Side-chain replacements in a minibinder against ribosomal protein L22

The starting design was a 76-residue, arginine-rich minibinder that laid two helices against an acidic face of its target, an archaeal 60S ribosomal protein L22.

Target sequence: MSENDTKELTIEVKDLSIEKEQHVDDLLRFLEEQLPQIEISRSGNEIGVVMPQQMSIRAIKLRIKKFLHRKNLTDKFRPISYKTANNQGYMIKEKRTLELTYY

Starting binder sequence: SYRRRERRALRRIRIRREYVAYLEARLRNSPNLSGERRAFIRRVIRRQKEKIAADERLVRRLRRLMRLFGGGEDDQ

In silico complex, binder last:
């Protein structure tokens, strides 16, 4: 199997966009500034990222965490990893206050 | 400030140029890449070069603004 020089991941942002649409646009700009080599675009509630093969996908997760901290959103959201046979990425999911309280 | 924005743009240009150089070297040094993979790498290079050009234009604009509106006094 030939090795690609780039790789792809998806950031699912439905919960974040429901909170505030502007947060998703801010995240795109933040990621482009932090990691200029990535190519990033939004389609609905998904952000597609094309990145150098040598760049760790964890670099994306760390930047998402940094973004949430800068926006004071860490008490409401966290990134969750996922991987399928043909896809990988993160979901920015809302923390459930009710779940924390009763479970 | 204009100076901070200029520095950020120059950083992006440097990083993108290094990546473009890496990809161009891959195209030169990998004769076994399929035509489809070569075409994909060329599209990435093209998009990166477009972003470099945009940031180069931004740098020129910021430098002009600093000359006109006082960047030189504070920016020794």
């Amino acid at each position: 199997m030939s090795e690609n020089d780039t790789k792809e991941l998806t950031i699912e942002v439905k919960d974040l966009s429901i909170e505030k649409e502007q947060h998703v646009d801010d995240l795109l700009r933040f990621l482009e500034e932090q990691l200029p080599q990535i190519e990033i675009s939004r389609s609905g509630n998904e952000i597609g990222v094309v990145m150098p093969q040598q760049m760790s996908i964890r670099a994306i997760k760390l930047r998402i965490k940094k973004f949430l901290h800068r926006k004071n959103l860490t008490d409401k959201f966290r990134p969750i990893s996922y991987k399928t046979a043909n896809n990988q990425g993160y979901m920015i999911k809302e923390k459930r206050t009710l779940e924390l309280t009763y479970y | 400030s204009y100076r901070r924005r200029e520095r950020r743009a120059l950083r992006r240009i440097r990083i993108r140029r290094e990546y473009v150089a890496y990809l161009e070297a891959r195209l030169r040094n990998s004769p076994n890449l399929s035509g489809e993979r070569r075409a994909f790498i060329r599209r990435v290079i093209r998009r990166q070069k477009e972003k470099i050009a945009a940031d180069e234009r931004l740098v020129r604009r910021l430098r002009r603004l600093m000359r006109l509106f006082g960047g030189g006094e504070d920016d020794q």

The first helix ran past the target's helical Glu33 and over Pro36 and Gln37 in the following loop, reaching Pro52, Gln54 and Asp5. The second met the target's N-terminal segment, from Glu3 to Thr6, along with Gln37 and the strand residue Glu39.

All structures, and all verdicts on whether binding rose, fell or held, came from computation rather than experiment. Each round made replacements in the binder and compared the variant with the reference, the best design up to that point.

Round 1 combined Arg11His + Arg37Leu. Arg11, in the first helix, had hydrogen-bonded to the backbone of target Glu33, while Arg37, in the second, had hydrogen-bonded to Glu3 and Asn4 and formed a salt bridge with Asp5. Predicted binding was much weaker. The variant could not be placed reliably on the target, perhaps because polar contacts were removed from both ends of the site at once.

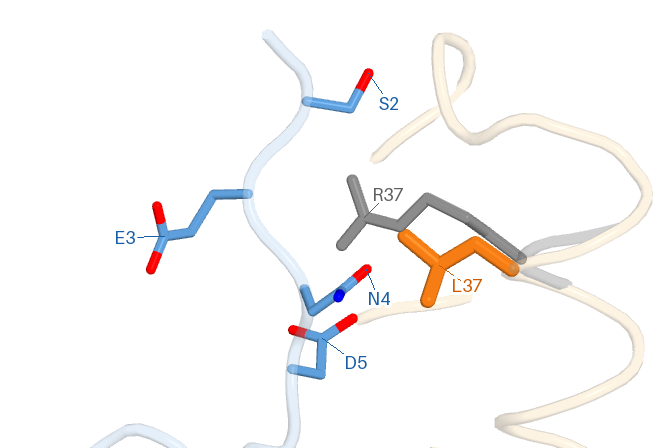
Arg37Leu, overlaid on the reference pose near target Glu3, Asn4 and Asp5, with the old side chain gray, the new one orange and target residues blue. Only one of the repeated predictions is pictured each time, with dashes for its possible hydrogen bonds; only those that persist from model to model count as bonds in the text.

Round 2 tested Arg16Phe + Arg47Gln. Arg16 had rested against target Pro36 and hydrogen-bonded to its backbone, and Arg47, in the second helix, had formed a salt bridge with Glu39. Predicted affinity fell sharply. No dependable pose emerged, and either replacement could have been responsible.

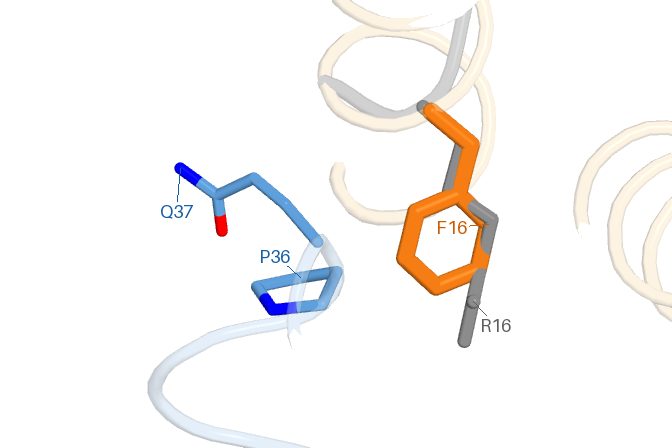
Arg16Phe, overlaid on the reference pose beside target Pro36 and Gln37.

In round 3, Arg12Phe replaced a first-helix residue that lay against target Glu33 and Pro36 and paired its charge with Glu33. The replacement was predicted to be damaging. The pose was uncertain, but an aromatic ring, however suitable beside proline, cannot supply a salt bridge, which probably explained the loss.

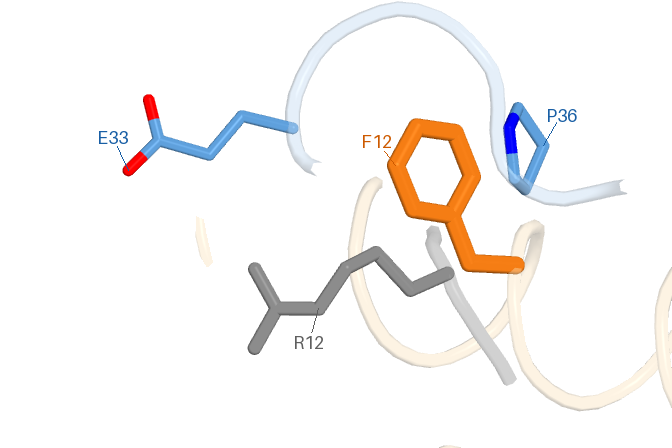
Arg12Phe beside target Glu33 and Pro36.

Round 4 introduced Arg16Tyr + Arg37Gln, changing the residues that had bonded to target Pro36 and to the Glu3 to Asp5 stretch. Predicted binding was far weaker, with no trustworthy pose. A ring may have fitted poorly at position 16, though the simultaneous change at 37 left this unresolved.

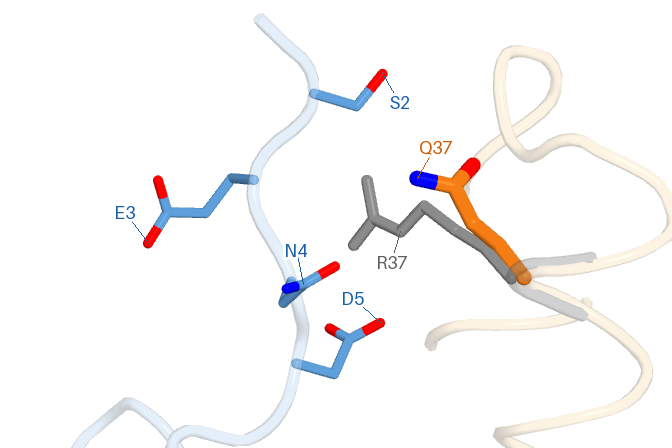
Arg37Gln, overlaid on the reference pose near target Glu3, Asn4 and Asp5.

Round 5 examined Arg47Gln alone, at the salt bridge to target Glu39. Predicted affinity dropped steeply, and the binder again lacked a reliable placement. Glutamine can hydrogen-bond but is shorter and neutral, so charge or reach apparently mattered here. This replacement could by itself have accounted for round 2.

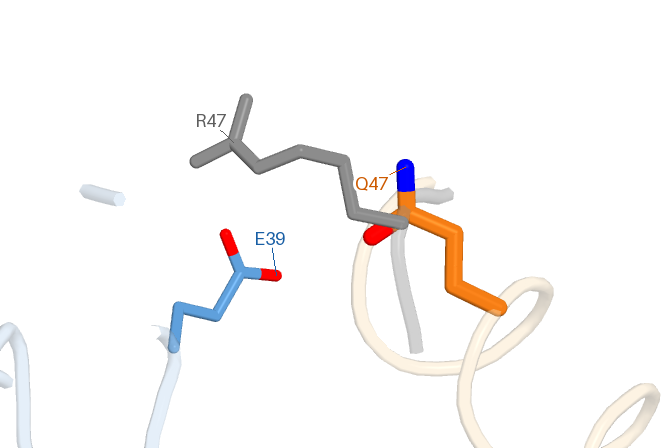
Arg47Gln beside target Glu39.

Round 6 paired Phe40Lys + Gln48Asn in the second helix. Phe40 had leaned on target Thr6, and Gln48 had hydrogen-bonded to the backbone of Gln37. The pair was predicted to be severely damaging. Without a credible pose, the effects of removing the ring and shortening the amide side chain could not be separated.

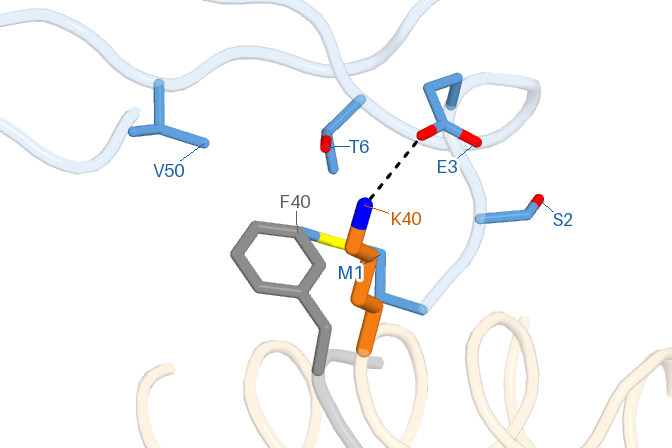
Phe40Lys near target Glu3, Thr6 and Val50.

In round 7, Ile15Ser changed a first-helix residue that sat against target Pro36. Predicted binding became much weaker, and no pose could be trusted. Small, polar serine presumably could not cover the nonpolar proline ring as isoleucine had.

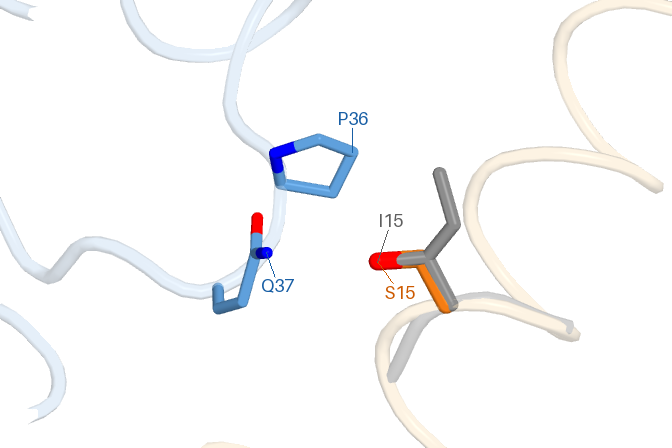
Ile15Ser, overlaid on the reference pose beside target Pro36 and Gln37.

Round 8 tried Arg12Tyr + Val44Asn. Arg12 had engaged target Glu33 and Pro36, whereas Val44, in the second helix, had only grazed Glu39. Predicted affinity fell a long way, leaving the pose undefined. Tyrosine, like phenylalanine, could not preserve the salt bridge, and asparagine, a poor helix former, may have added to the cost.

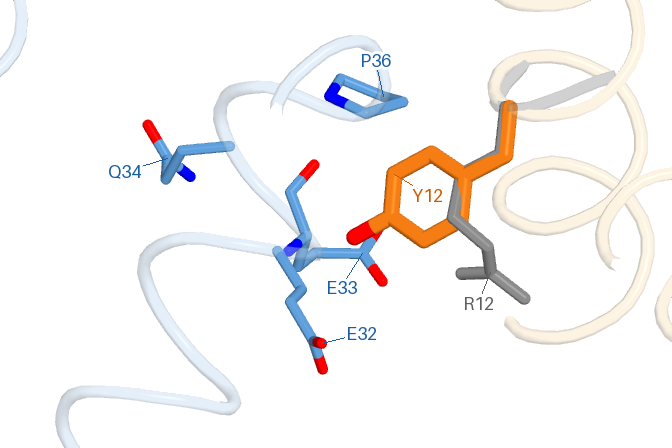
Arg12Tyr, overlaid on the reference pose near target Glu33 and Pro36.

Round 9 made Phe40Lys alone, replacing the ring that touched target Thr6. Predicted binding was much stronger, and this variant became the reference. Lys40 kept no persistent contact with the target, so contacts did not explain the gain, although an exposed polar residue may have suited the site better than a ring. The result also implicated Gln48Asn in round 6, at least in combination with Lys40.

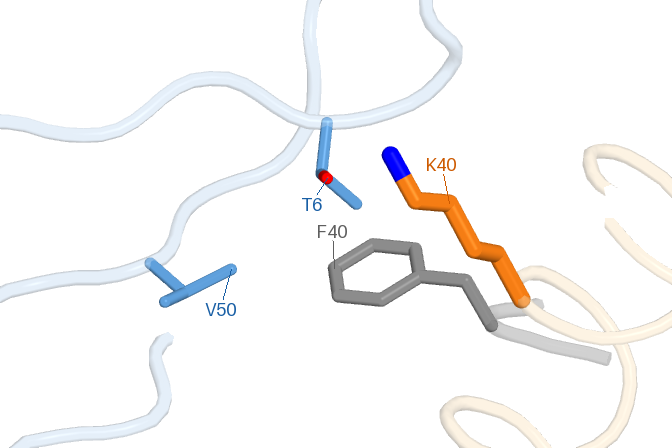
Phe40Lys near target Thr6 and Val50.

Round 10 added Arg8Lys + Arg16Ile in the first helix. Arg8 had by then only brushed target Glu33, and Arg16 still touched and hydrogen-bonded to Pro36. Predicted affinity rose, and both replacements were carried forward. Lys8 settled against Glu33, Ile16 kept the nonpolar contact with Pro36, and binder Lys51 gained a hydrogen bond to that proline's backbone. Ile15 lost contact with target Gln37, and Arg47 no longer lay closely against Glu39. Lys51 may have taken over Arg16's polar role, but neither replacement could be credited alone.

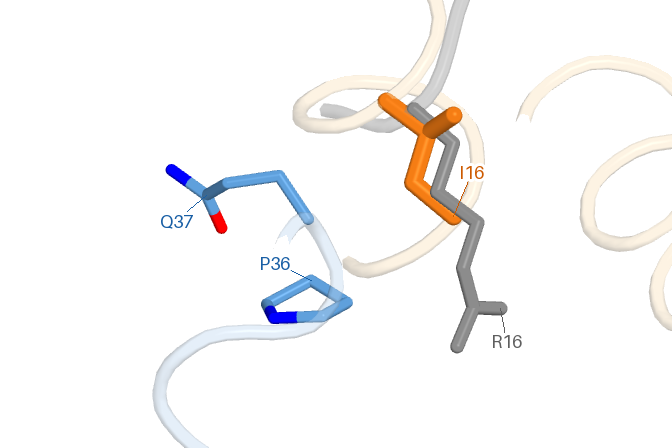
Arg16Ile beside target Pro36 and Gln37.

Round 11 tested Arg12Pro + Arg37Lys, at residues that had formed salt bridges with target Glu33 and Asp5, respectively. The combination was predicted to be highly damaging. Pro12 touched only Pro36, and Lys37 retained only the hydrogen bond to the Glu3 backbone. Lys8 also left Glu33, and Lys51 lost a salt bridge with Glu39. Proline was the likelier cause, since it removed the charge at position 12 and tends to distort helices.

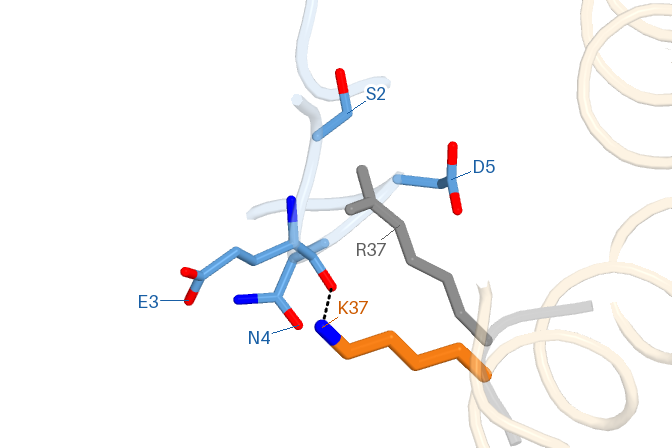
Arg37Lys near target Glu3, Asn4 and Asp5.

Round 12 brought Ile16Val + Val44Leu. Ile16 had rested on target Pro36, and Val44 had been in marginal contact with Thr6. Predicted binding was stronger, making this the new reference. Val16 stayed on Pro36, Leu44 skimmed Thr6 and Glu39, and Lys51 gave up its salt bridge with Glu39. These contacts offered no clear explanation, although leucine's greater preference for helices might have helped.

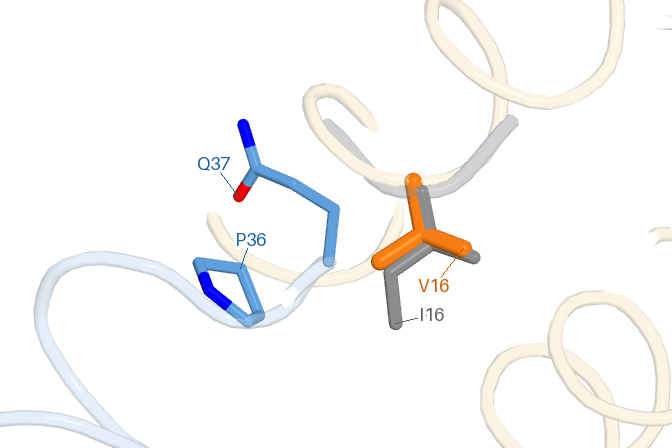
Ile16Val beside target Pro36 and Gln37.

In round 13, Lys51Arg altered the second-helix residue that hydrogen-bonded to the backbones of target Pro36 and Ile38. Predicted affinity fell heavily, and no reliable pose was found. Because the charge was conserved, shape was the probable issue: lysine's compact ammonium group may fit between backbone carbonyls where arginine's broad, flat guanidinium cannot.

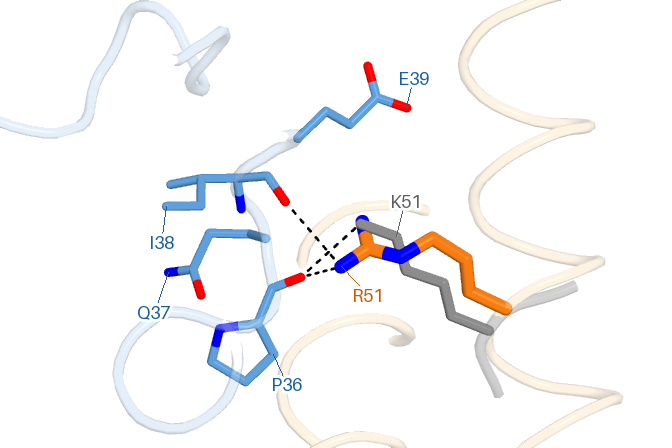
Lys51Arg near target Pro36, Gln37, Ile38 and Glu39.

Round 14 combined Arg11Val + Gln48Ser. Arg11 had hydrogen-bonded to the backbones of target Glu33 and Gln34, and Gln48 to that of Gln37. Predicted binding was far weaker, with the placement uncertain. Valine has no side-chain donor and serine has little reach, so either could have contributed.

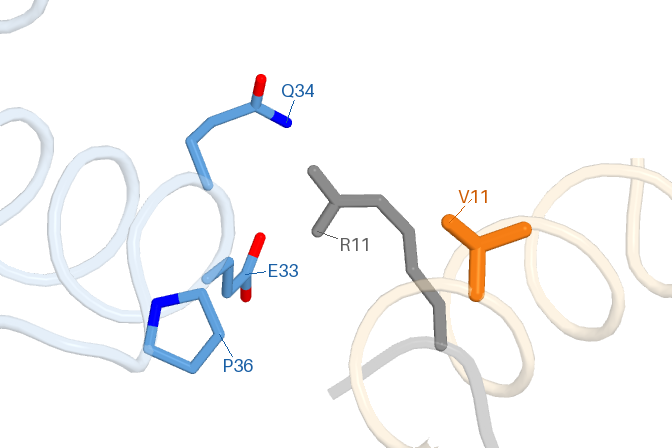
Arg11Val near target Glu33, Gln34 and Pro36.

Round 15 tried Lys8Arg + Arg37Ser. Lys8 had lain against target Glu33, while Arg37 had bonded to Glu3 and Asp5. The pair was predicted to be tolerated, with little net change, and the reference stayed. Arg8 kept the Glu33 contact, but Ser37 merely brushed Glu3. Unless Arg8 compensated, the salt bridge from position 37 was dispensable here, which suggested that the accompanying replacements mattered more in rounds 1, 4 and 11.

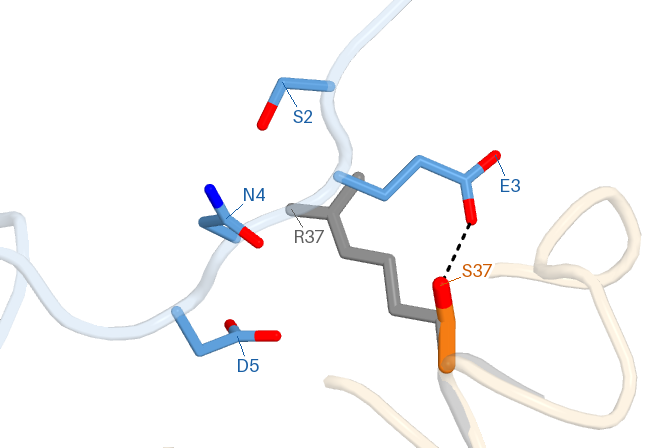
Arg37Ser near target Glu3, Asn4 and Asp5.

Round 16 introduced Tyr19Trp + Arg37Tyr. Tyr19, in the first helix, had lain against target Gln37 and Pro52, and Arg37 still engaged Glu3 and Asp5. The pair was predicted to be advantageous and entered the reference. Trp19 kept both contacts and extended to Thr6, while Tyr37 rested on Glu3 and hydrogen-bonded to the backbone and side chain of Asp5. Binder Tyr22 moved from Gln54 to Asp5, and Arg26 gained a hydrogen bond to the Ser2 backbone. Ile41 lost contact with Asp5, and Gln48 lost its bond to Gln37. A closer grip on the target's N-terminal segment plausibly outweighed these losses, though the share of each replacement was unknown.

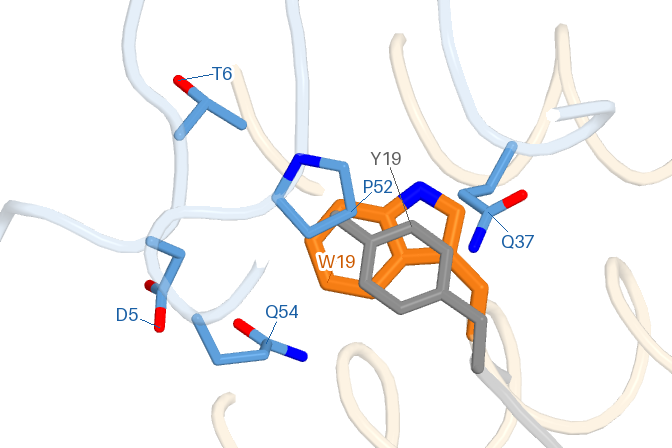
Tyr19Trp near target Thr6, Gln37 and Pro52.

Round 17 tested Leu23Phe + Leu33His. Leu23, in the first helix, had only just reached target Asp5, and Leu33, in the loop between the helices, had rested against Glu3. Predicted affinity dropped sharply. Phe23 contacted Asp5 and Pro52, His33 stayed on Glu3, and Tyr22 regained a hydrogen bond to Gln54. However, Trp19 lost Thr6, and Arg11 lost its bond to the Glu33 backbone. The added bulk may have shifted the first helix, trading useful contacts for poorer ones.

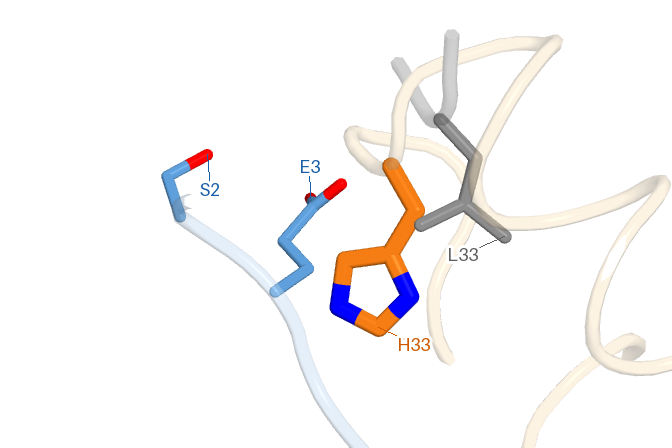
Leu33His beside target Ser2 and Glu3.

Round 18 paired Lys8Ala + Lys40His. Lys8 had touched target Glu33, and Lys40 had made only glancing contact with Thr6. Predicted binding was essentially unchanged, and the reference was retained. Ala8 scarcely reached Glu33, and His40 had no lasting target contact. Both positions appeared peripheral, and a full positive charge seemed unnecessary at either.

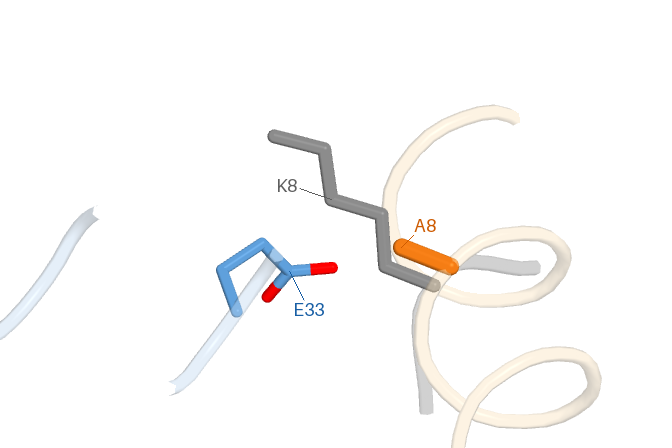
Lys8Ala beside target Glu33.

Round 19 made Arg11Trp + Tyr37Asp. Arg11 had bonded to the backbones of target Glu33 and Gln34, and Tyr37 had engaged Glu3 and Asp5. Predicted binding was weaker. Trp11 lay on Pro36 instead, and Asp37 held no stable contact. Ile15 regained target Gln37, but Lys8 and Arg12 both lost Glu33, salt bridge included. Loosening around Glu33 and repulsion between Asp37 and the acidic N-terminal segment were both plausible causes.

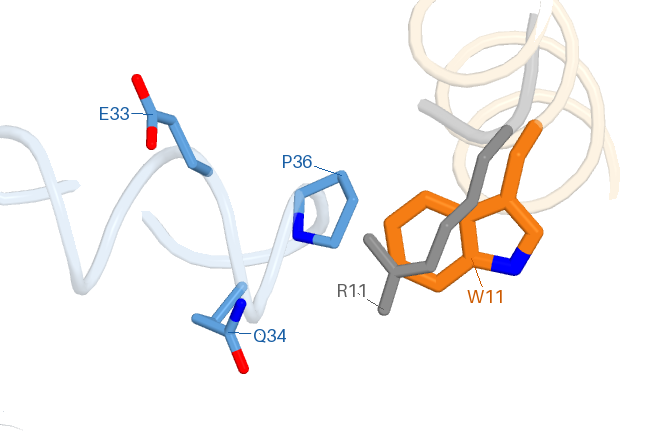
Arg11Trp near target Glu33, Gln34 and Pro36.

The best design overall was therefore that of round 16, carrying Arg8Lys + Arg16Val + Tyr19Trp + Arg37Tyr + Phe40Lys + Val44Leu. Its predicted binding was much stronger than that of the starting design, and its interface was modelled with confidence.

Final binder sequence: SYRRRERKALRRIRIVREWVAYLEARLRNSPNLSGEYRAKIRRLIRRQKEKIAADERLVRRLRRLMRLFGGGEDDQ

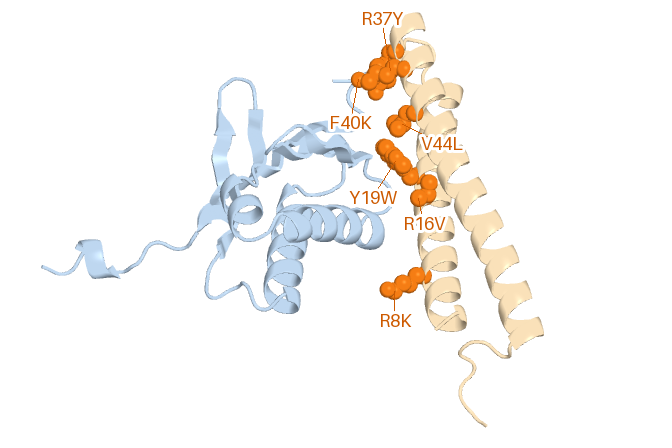
The final complex, with the target pale blue, the binder pale orange and side chains that differ from the start shown as orange spheres.

For this target, the predictions favored specific polar contacts around a nonpolar patch on Pro36. Binder Arg12 and Arg47 supplied salt bridges to target Glu33 and Glu39, Lys51 bonded to the loop backbone, and Ile15 covered the proline. Each suffered when replaced alone. Arg11 and Gln48, which ended up bonding to the Glu33 and Gln34 backbones and to Glu39, also seemed to need long hydrogen-bond donors, although they were changed only in pairs.

Elsewhere, the predictions favored a modest aliphatic side chain at binder position 16, and Trp19 together with Tyr37. The target's N-terminal segment was further held by Tyr22 and Arg26 at Asp5, and by Leu33 and Ser34 at Glu3. Position 8 was permissive, and position 40 did well with a polar residue in place of phenylalanine. The replacements to avoid were rings or proline at 12, serine at 15, glutamine at 47 and arginine at 51. On the less certain evidence of paired changes, the same held for rings at 16, shorter side chains at 48, an acid at 37 and Phe23 with His33.